Biochemist: The starting design is a 73-residue minibinder against a YegP family protein from Planctomycetaceae, or possibly one domain of it.

Target: MMFYVYRDEDGYWRWRLVTASNQVLAQSPRAYHQKDDCRAVIQLVRNCGIARVHEIPVQMPLEQVPGNQVVKASL

Starting design: MSAEILKAAIEDLYIVLTELAKKYGLSEELVEKAARNAAKELAKGGDEETLRKVLSEFASVFRKFIEEAEKKE

Modelled complex:
């Protein structure tokens, strides 16, 4: 299980907590102008050893950020 | 870390915990109890020590809820 810190399409900071099965367990309730505001809650939870933090490069397309809920066609 | 950042984190954790409790059928009462205690502590002046104490309580609830929700996944 991992926190992902990333920039949204509008350039604001967000986070997602994603399970190993790529399901979003929790996510930031707001978009943050500054990365540090986004990280505050994660830093406190991280000290409890629940999950690791992965900060997504700003160049990465949002579709590649884990927890993206793209509908897959059934085969 | 500034008091404003700590206050924002408290507000965000309250929202996250409430949504998590609803989604997985966890204790919303525990969230509201922590929120009432936070309101009492913040009314005393909201210094950094008090804000960190409140955040620590919310973070403990969050850890518990994450563990419970993961079992239901």
């Amino acid at each position: 299980m991992m926190f992902y810190v990333y920039r949204d399409e509008d350039g604001y900071w967000r986070w997602r907590l994603v399970t190993a099965s790529n399901q979003v367990l929790a996510q930031s309730p707001r978009a943050y102008h500054q990365k540090d505001d986004c990280r505050a809650v994660i830093q406190l939870v991280r000290n409890c050893g629940i999950a690791r933090v992965h900060e997504i490069p700003v160049q990465m397309p949002l579709e590649q950020v884990p927890g993206n809920q793209v509908v897959k066609a059934s085969l | 870390m500034s008091a404003e950042i700590l206050k924002a984190a408290i507000e965000d954790l309250y929202i996250v915990l409430t949504e998590l409790a609803k989604k997985y059928g966890l204790s919303e009462e525990l969230v509201e109890k922590a929120a009432r205690n936070a309101a009492k502590e913040l009314a005393k002046g909201g210094d950094e020590e008090t804000l960190r104490k409140v955040l620590s309580e919310f973070a403990s609830v969050f850890r518990k809820f994450i563990e419970e929700a993961e079992k239901k996944e």

How does the binder sit?

Structural biologist: Every structure and binding outcome here is computed from modelled complexes, not measured. The binder presents its first and third helices. On the first, E11 and D12 form salt bridges with target R30, while V16 rests against target W15 and P29. On the third, F62 meets target F3, A26 and V45. Each new design changes the best binder so far, the parent.

Biochemist: Take F to I at position 62, replacing that ring. Does the design bind more tightly than the parent?

Structural biologist: No, it is predicted to bind far less tightly, so F62 stays. No reliable placement emerges. A shorter, branched side chain probably cannot fill the hydrophobic space the ring occupies.

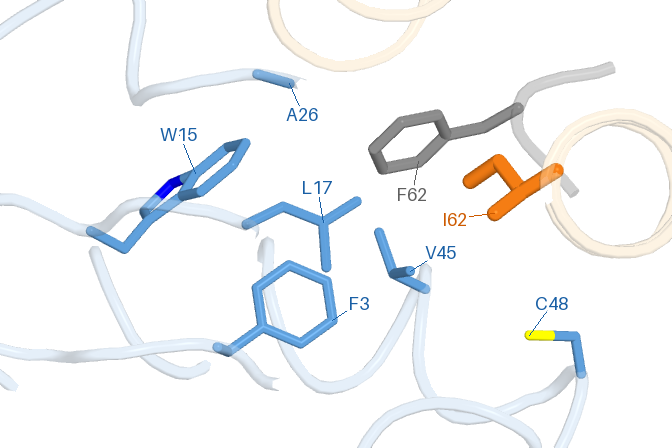
F to I at position 62, old side chain gray and new orange, with target residues including F3, A26 and V45 in blue. These views use one predicted model apiece and draw its polar contacts as dashes; some don't hold up in repeat predictions, and the text doesn't count them.

Biochemist: Judge A to M at position 8, in the first helix, where alanine grazes target R30. Does binding drop?

Structural biologist: No, predicted binding climbs, and this becomes the parent. M8 lies against target R30 and Y32, its length apparently covering surface alanine cannot reach. Binder A9 and R63 also gain contacts with target V41 and C48, respectively.

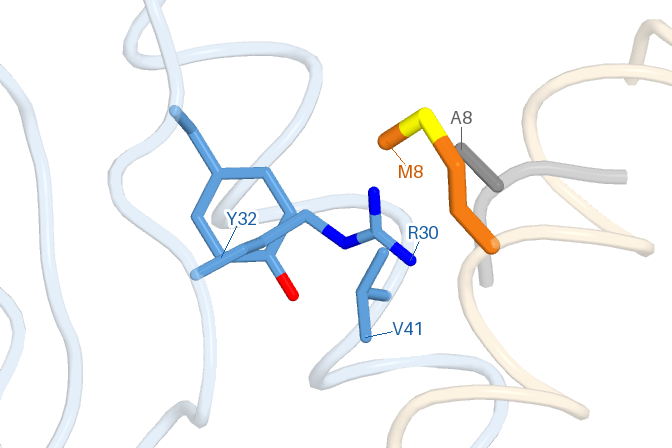
A to M at position 8, with target R30, Y32 and V41.

Biochemist: V to E at position 16 replaces a valine touching target W15. Tighter, looser or the same?

Structural biologist: Far looser in the prediction, so V16 stays. The binder has no dependable docking position, plausibly because burying a charge against tryptophan is costly.

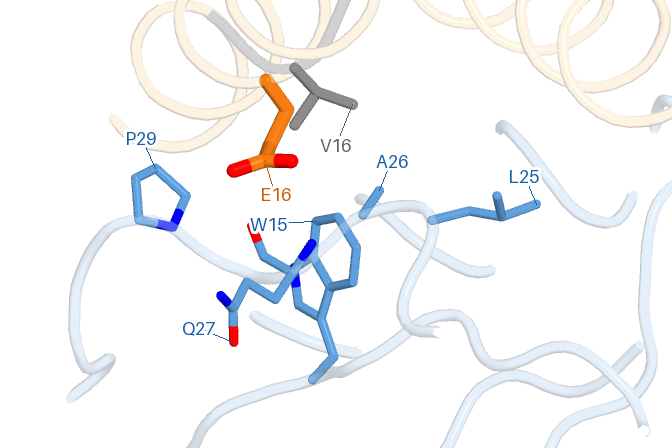
V to E at position 16, with target W15, Q27 and P29.

Biochemist: Binder E4, early in the first helix, has no stable target contact. Does E to R at position 4 reduce affinity?

Structural biologist: No, it raises predicted affinity and is kept. R4 forms a salt bridge with target D37, so reversing the charge likely turns an acidic neighbour into a partner.

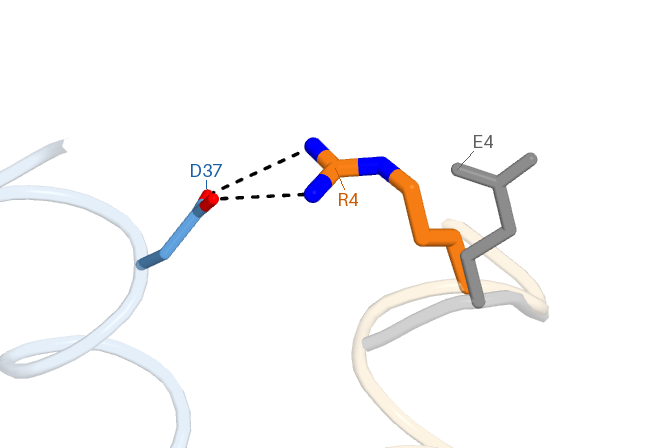
E to R at position 4, with target D37.

Biochemist: In the same helix, L13 touches target V45. Does L to Y at position 13 give tighter binding?

Structural biologist: Yes, modelled binding is tighter, and Y13 carries forward. It contacts target W15, V41 and V45 and hydrogen-bonds to the V41 backbone. Tyrosine seems to suit a hydrophobic patch that also offers a partner for its hydroxyl.

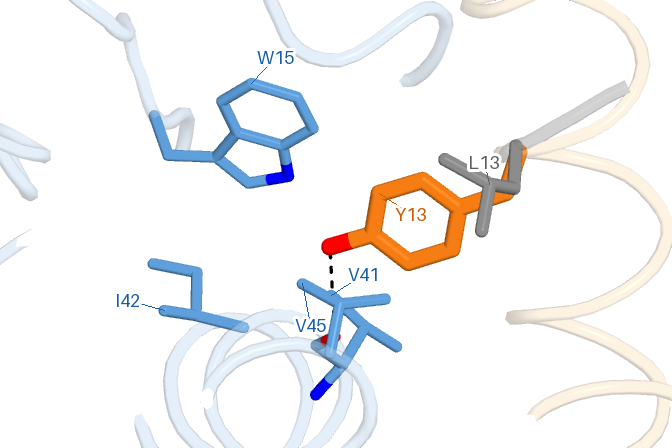
L to Y at position 13, with target W15, V41 and V45.

Biochemist: Further along, binder Y24 leans on target L25. Does binding drop with Y to F at position 24?

Structural biologist: No, it holds about steady in the prediction, and the parent stays. F24 still meets target L25, although binder L20 and I66 lose that contact. The hydroxyl appears to add little in this parent.

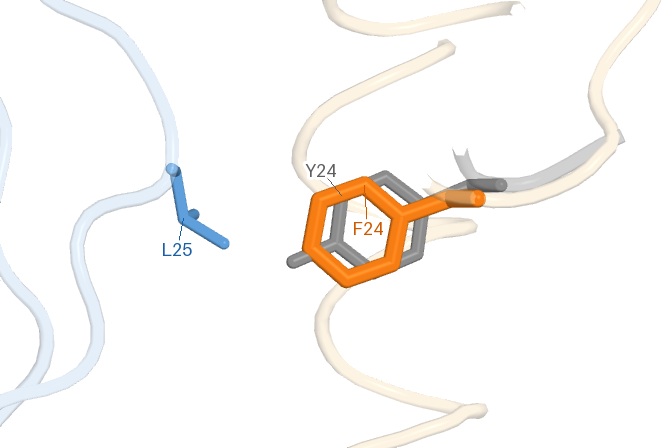
Y to F at position 24, with target L25.

Biochemist: What is the verdict on E to K at position 49, a third-helix site without a lasting target contact?

Structural biologist: About the same computed binding, so E49 remains. Lysine finds no steady partner either, which probably explains why the charge matters little.

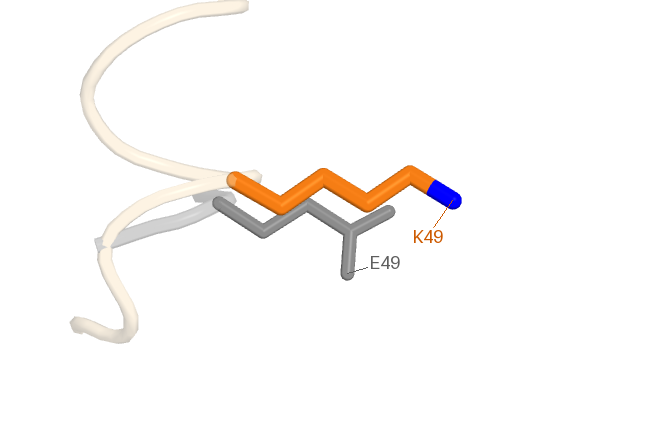
E to K at position 49, with no target residue close enough to draw.

Biochemist: Now combine E to I at position 57, A to S at position 59 and E to Q at position 73. In the third helix, E57 has no regular target contact and A59 touches target V45; terminal E73 touches target Q23. Is affinity reduced?

Structural biologist: Yes, predicted affinity falls sharply, and none is kept. I57 stays unengaged, S59 grazes target C48, and Q73 brushes target T19 and Q23. Binder Y13 loses target W15 and V41, including its hydrogen bond. That may explain the fall, but no single change can be blamed.

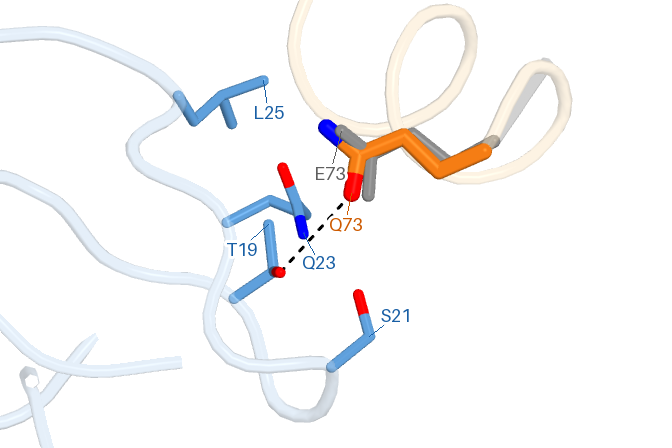
E to Q at position 73, with target T19, S21 and Q23.

Biochemist: Take E to Q at position 73 again, with L to M at position 20 and G to N at position 45. First-helix L20 touches target L25, while the binder's loop residue G45 has no steady partner. Is binding tighter?

Structural biologist: Yes, it is predicted to be tighter, and all three carry forward. M20 meets target A26, Q73 retains target Q23, and N45 remains unengaged. Binder Y24 gains a hydrogen bond to the backbone of target V24. Flexible methionine may let the helix settle better, though its contribution is not isolated.

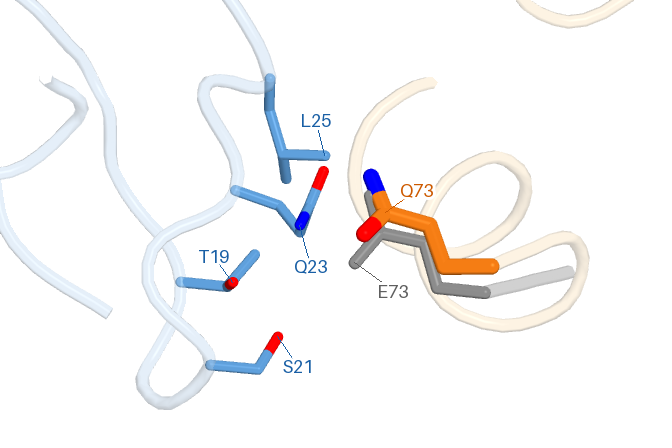
E to Q at position 73, with target S21, Q23 and L25.

Biochemist: Judge I to M at position 5, I to G at position 15 and R to I at position 52 together. First-helix I5 and I15 contact target D37 and P29, respectively; third-helix R52 skims target L44. Does binding drop?

Structural biologist: Yes, predicted binding drops steeply, so the parent stands. The complex has no trustworthy arrangement. Glycine removes a side chain and can destabilize a helix, but the other changes may contribute too.

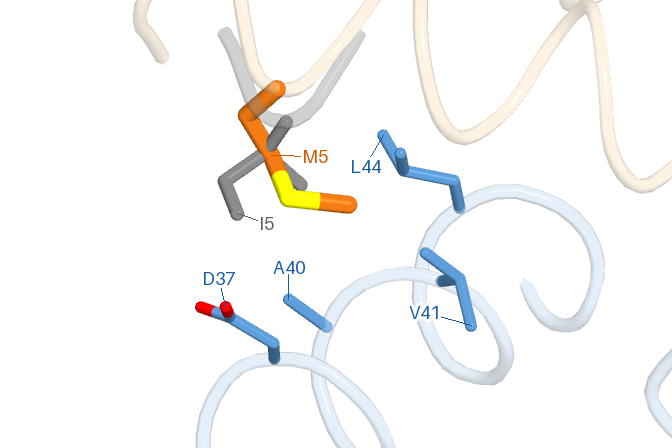
I to M at position 5, laid onto the parent's pose, with target D37, A40 and L44.

Biochemist: Binder A9 sits against target V41. Is A to S at position 9 tighter, looser or the same?

Structural biologist: Much looser, by prediction, and A9 stays. The binder cannot be placed with confidence. Even a small hydroxyl may be unwelcome in a close, nonpolar fit.

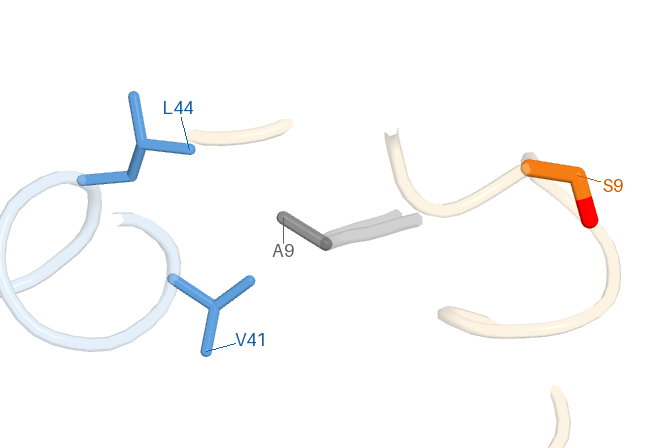
A to S at position 9, laid onto the parent's pose, with target V41 and L44.

Biochemist: Does Q to S at position 73, shortening the residue against target Q23, reduce affinity?

Structural biologist: No, expected affinity is about unchanged, and the parent keeps Q73. Serine only brushes target L25, suggesting that the terminal contact contributes little.

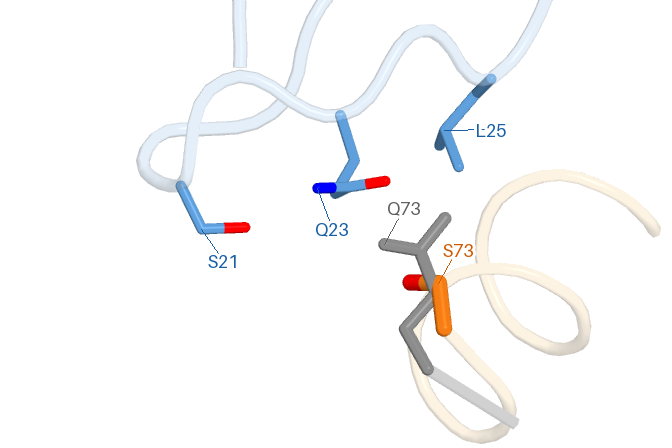
Q to S at position 73, with target Q23 and L25.

Biochemist: Consider L to K at position 30, V to A at position 54 and A to Q at position 59. Second-helix L30 and third-helix V54 lack steady target contacts; A59 touches target V45. Does this design bind more tightly?

Structural biologist: No, less tightly in the model, so it is set aside. Q59 hydrogen-bonds to the backbone of target L44, while K30 and A54 stay unengaged. Binder A9 loses target V41, and F62 loses target A26. Either crowding at position 59 or altered packing within the binder could be responsible.

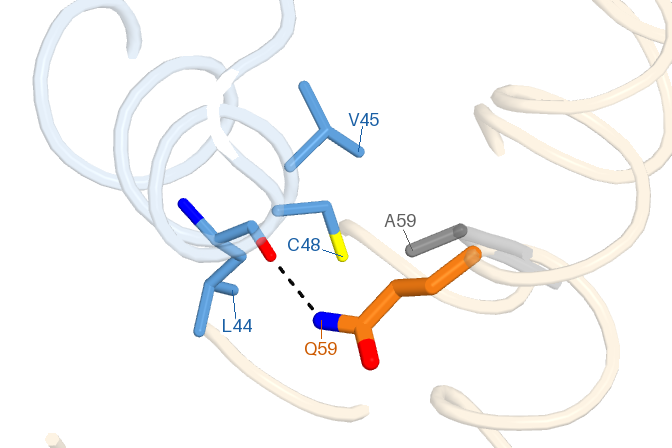
A to Q at position 59, with target L44, V45 and C48.

Biochemist: Judge E to N at position 11, replacing a salt-bridge partner of target R30. Does binding drop?

Structural biologist: No, computed binding holds roughly steady, and E11 remains. N11 hardly reaches target R30, but binder D12 also pairs with that arginine in the parent and may suffice.

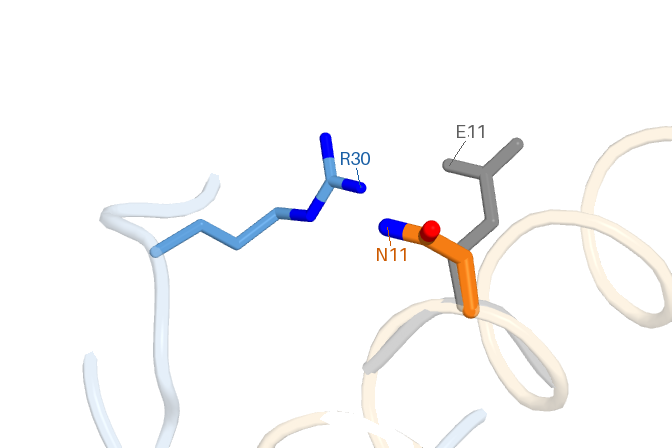
E to N at position 11, with target R30.

Biochemist: Next come M to E at position 8, Y to L at position 13 and Y to F at position 24. M8 covers target R30 and Y32, Y13 meets target W15, V41 and V45, and Y24 touches target L25. Both binder tyrosines hydrogen-bond to the target backbone. Your verdict?

Structural biologist: Far looser predicted binding, so the parent stays. E8 lies near the like-charged target D37, L13 keeps only target V41, and F24 keeps target L25. Both hydrogen bonds disappear. Repulsion and lost contacts probably combine, in unknown proportions.

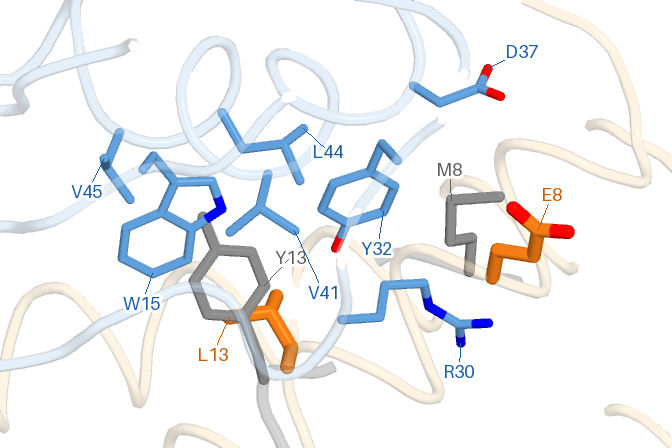
Y to L at position 13 and M to E at position 8, with target W15, R30, D37 and V41.

Biochemist: Does Y to R at position 13 alone, replacing the ring against target W15, V41 and V45, reduce affinity?

Structural biologist: Yes, it greatly reduces predicted affinity, and Y13 stays. Arginine retains only target V45. Like leucine, it seems unable to match tyrosine's broad packing and backbone bond, and it brings charge into a hydrophobic patch.

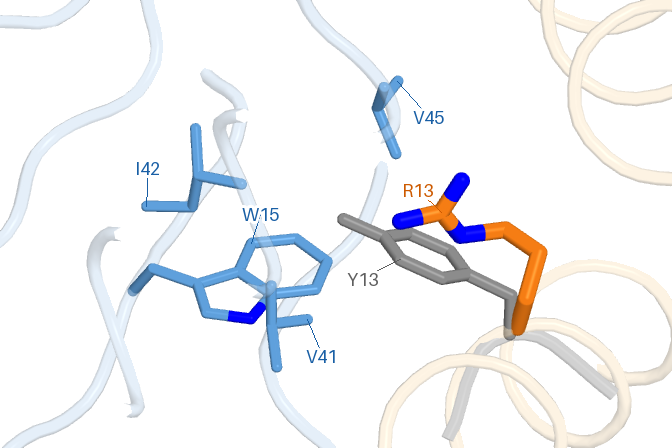
Y to R at position 13, with target W15, V41 and V45.

Biochemist: Take I to Q at position 5, E to Q at position 11 and R to F at position 63. I5 touches target D37, and E11 pairs with target R30. Third-helix R63 meets target I50 and hydrogen-bonds to the backbone of target C48. Is binding tighter?

Structural biologist: No, it is predicted to be weaker, and none carries forward. Q5 hydrogen-bonds to target D37 and touches A40 there; Q11 hydrogen-bonds to target R30. F63 contacts target V45, C48 and I50 without the backbone bond. Binder L6, Y13 and A59 lose target L44, W15 and V45, respectively, so the new contacts may come at the expense of the overall fit.

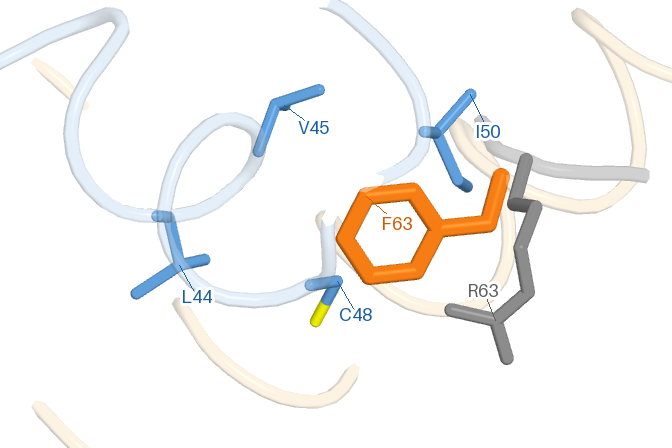
R to F at position 63, with target V45, C48 and I50.

Biochemist: Binder F62 now nestles among target L17, A26, V45 and I50. Does binding drop with F to Y at position 62?

Structural biologist: Yes, modelled binding drops a long way, so F62 stays. Tyrosine contacts target F3, L17 and V45, giving up A26 and I50. Its hydroxyl is probably costly to bury. Together with the isoleucine result, this suggests a pocket suited to a wholly nonpolar ring.

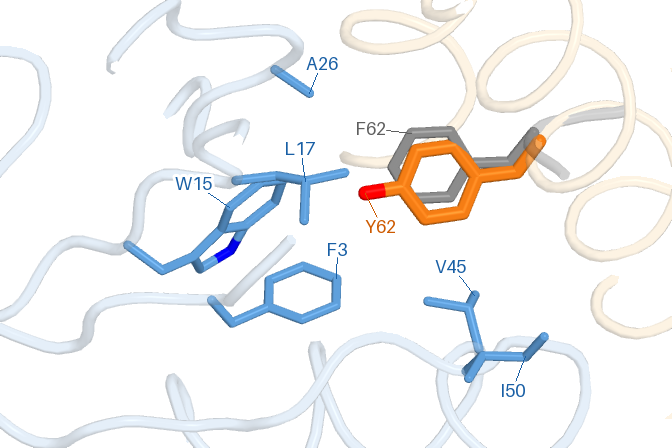
F to Y at position 62, with target F3, L17, A26, V45 and I50.

Biochemist: Third-helix I66 touches target M1, L17 and I50. Is I to S at position 66 tighter, looser or the same?

Structural biologist: About the same in the prediction, and the parent stays. Serine keeps only target M1, which binder E70 loses. The contacts do not explain why this costs so little.

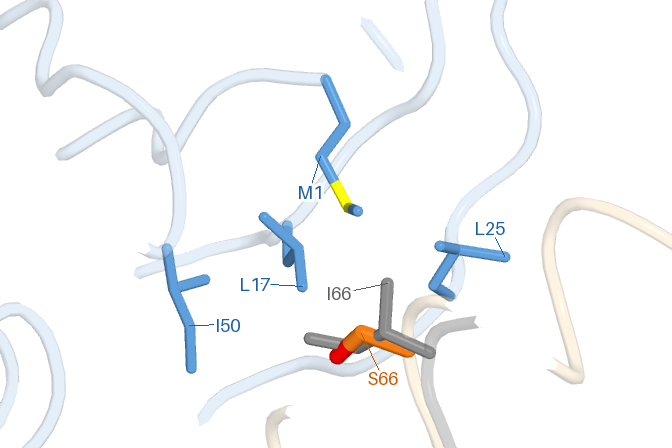
I to S at position 66, with target M1, L17 and I50.

Biochemist: Which design is best overall?

Structural biologist: The one carrying R4, M8, Y13, M20, N45 and Q73. It is predicted to bind far better than the start, with a confidently modelled interface.

Final design: MSARILKMAIEDYYIVLTEMAKKYGLSEELVEKAARNAAKELAKNGDEETLRKVLSEFASVFRKFIEEAEKKQ

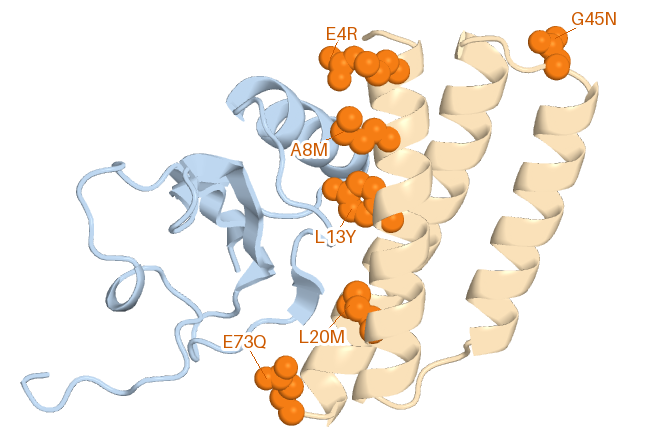
The final complex, target pale blue and binder pale orange, with side chains that differ from the start as orange spheres.

Biochemist: So what does this target want from a binder?

Structural biologist: The predictions favor a closely fitted hydrophobic centre: phenylalanine at binder position 62, tyrosine at 13 reaching the backbone of target V41, valine at 16 against target W15, and a small nonpolar alanine at 9. Around it, they favor methionine at 8 over target R30 and Y32, and arginine at 4 beside target D37. Methionine at 20 and alanine at 59 have support only from combined changes, and binder D12 pairs with target R30 but is never varied.

Binder positions 11, 49, 66 and 73 tolerate the single changes tried, as does 24 before its hydrogen bond appears. The predictions argue against charge at 13 or 16, a hydroxyl at 9 or 62, and losing the ring at 62. More tentatively, they also disfavor an acidic side chain near target D37.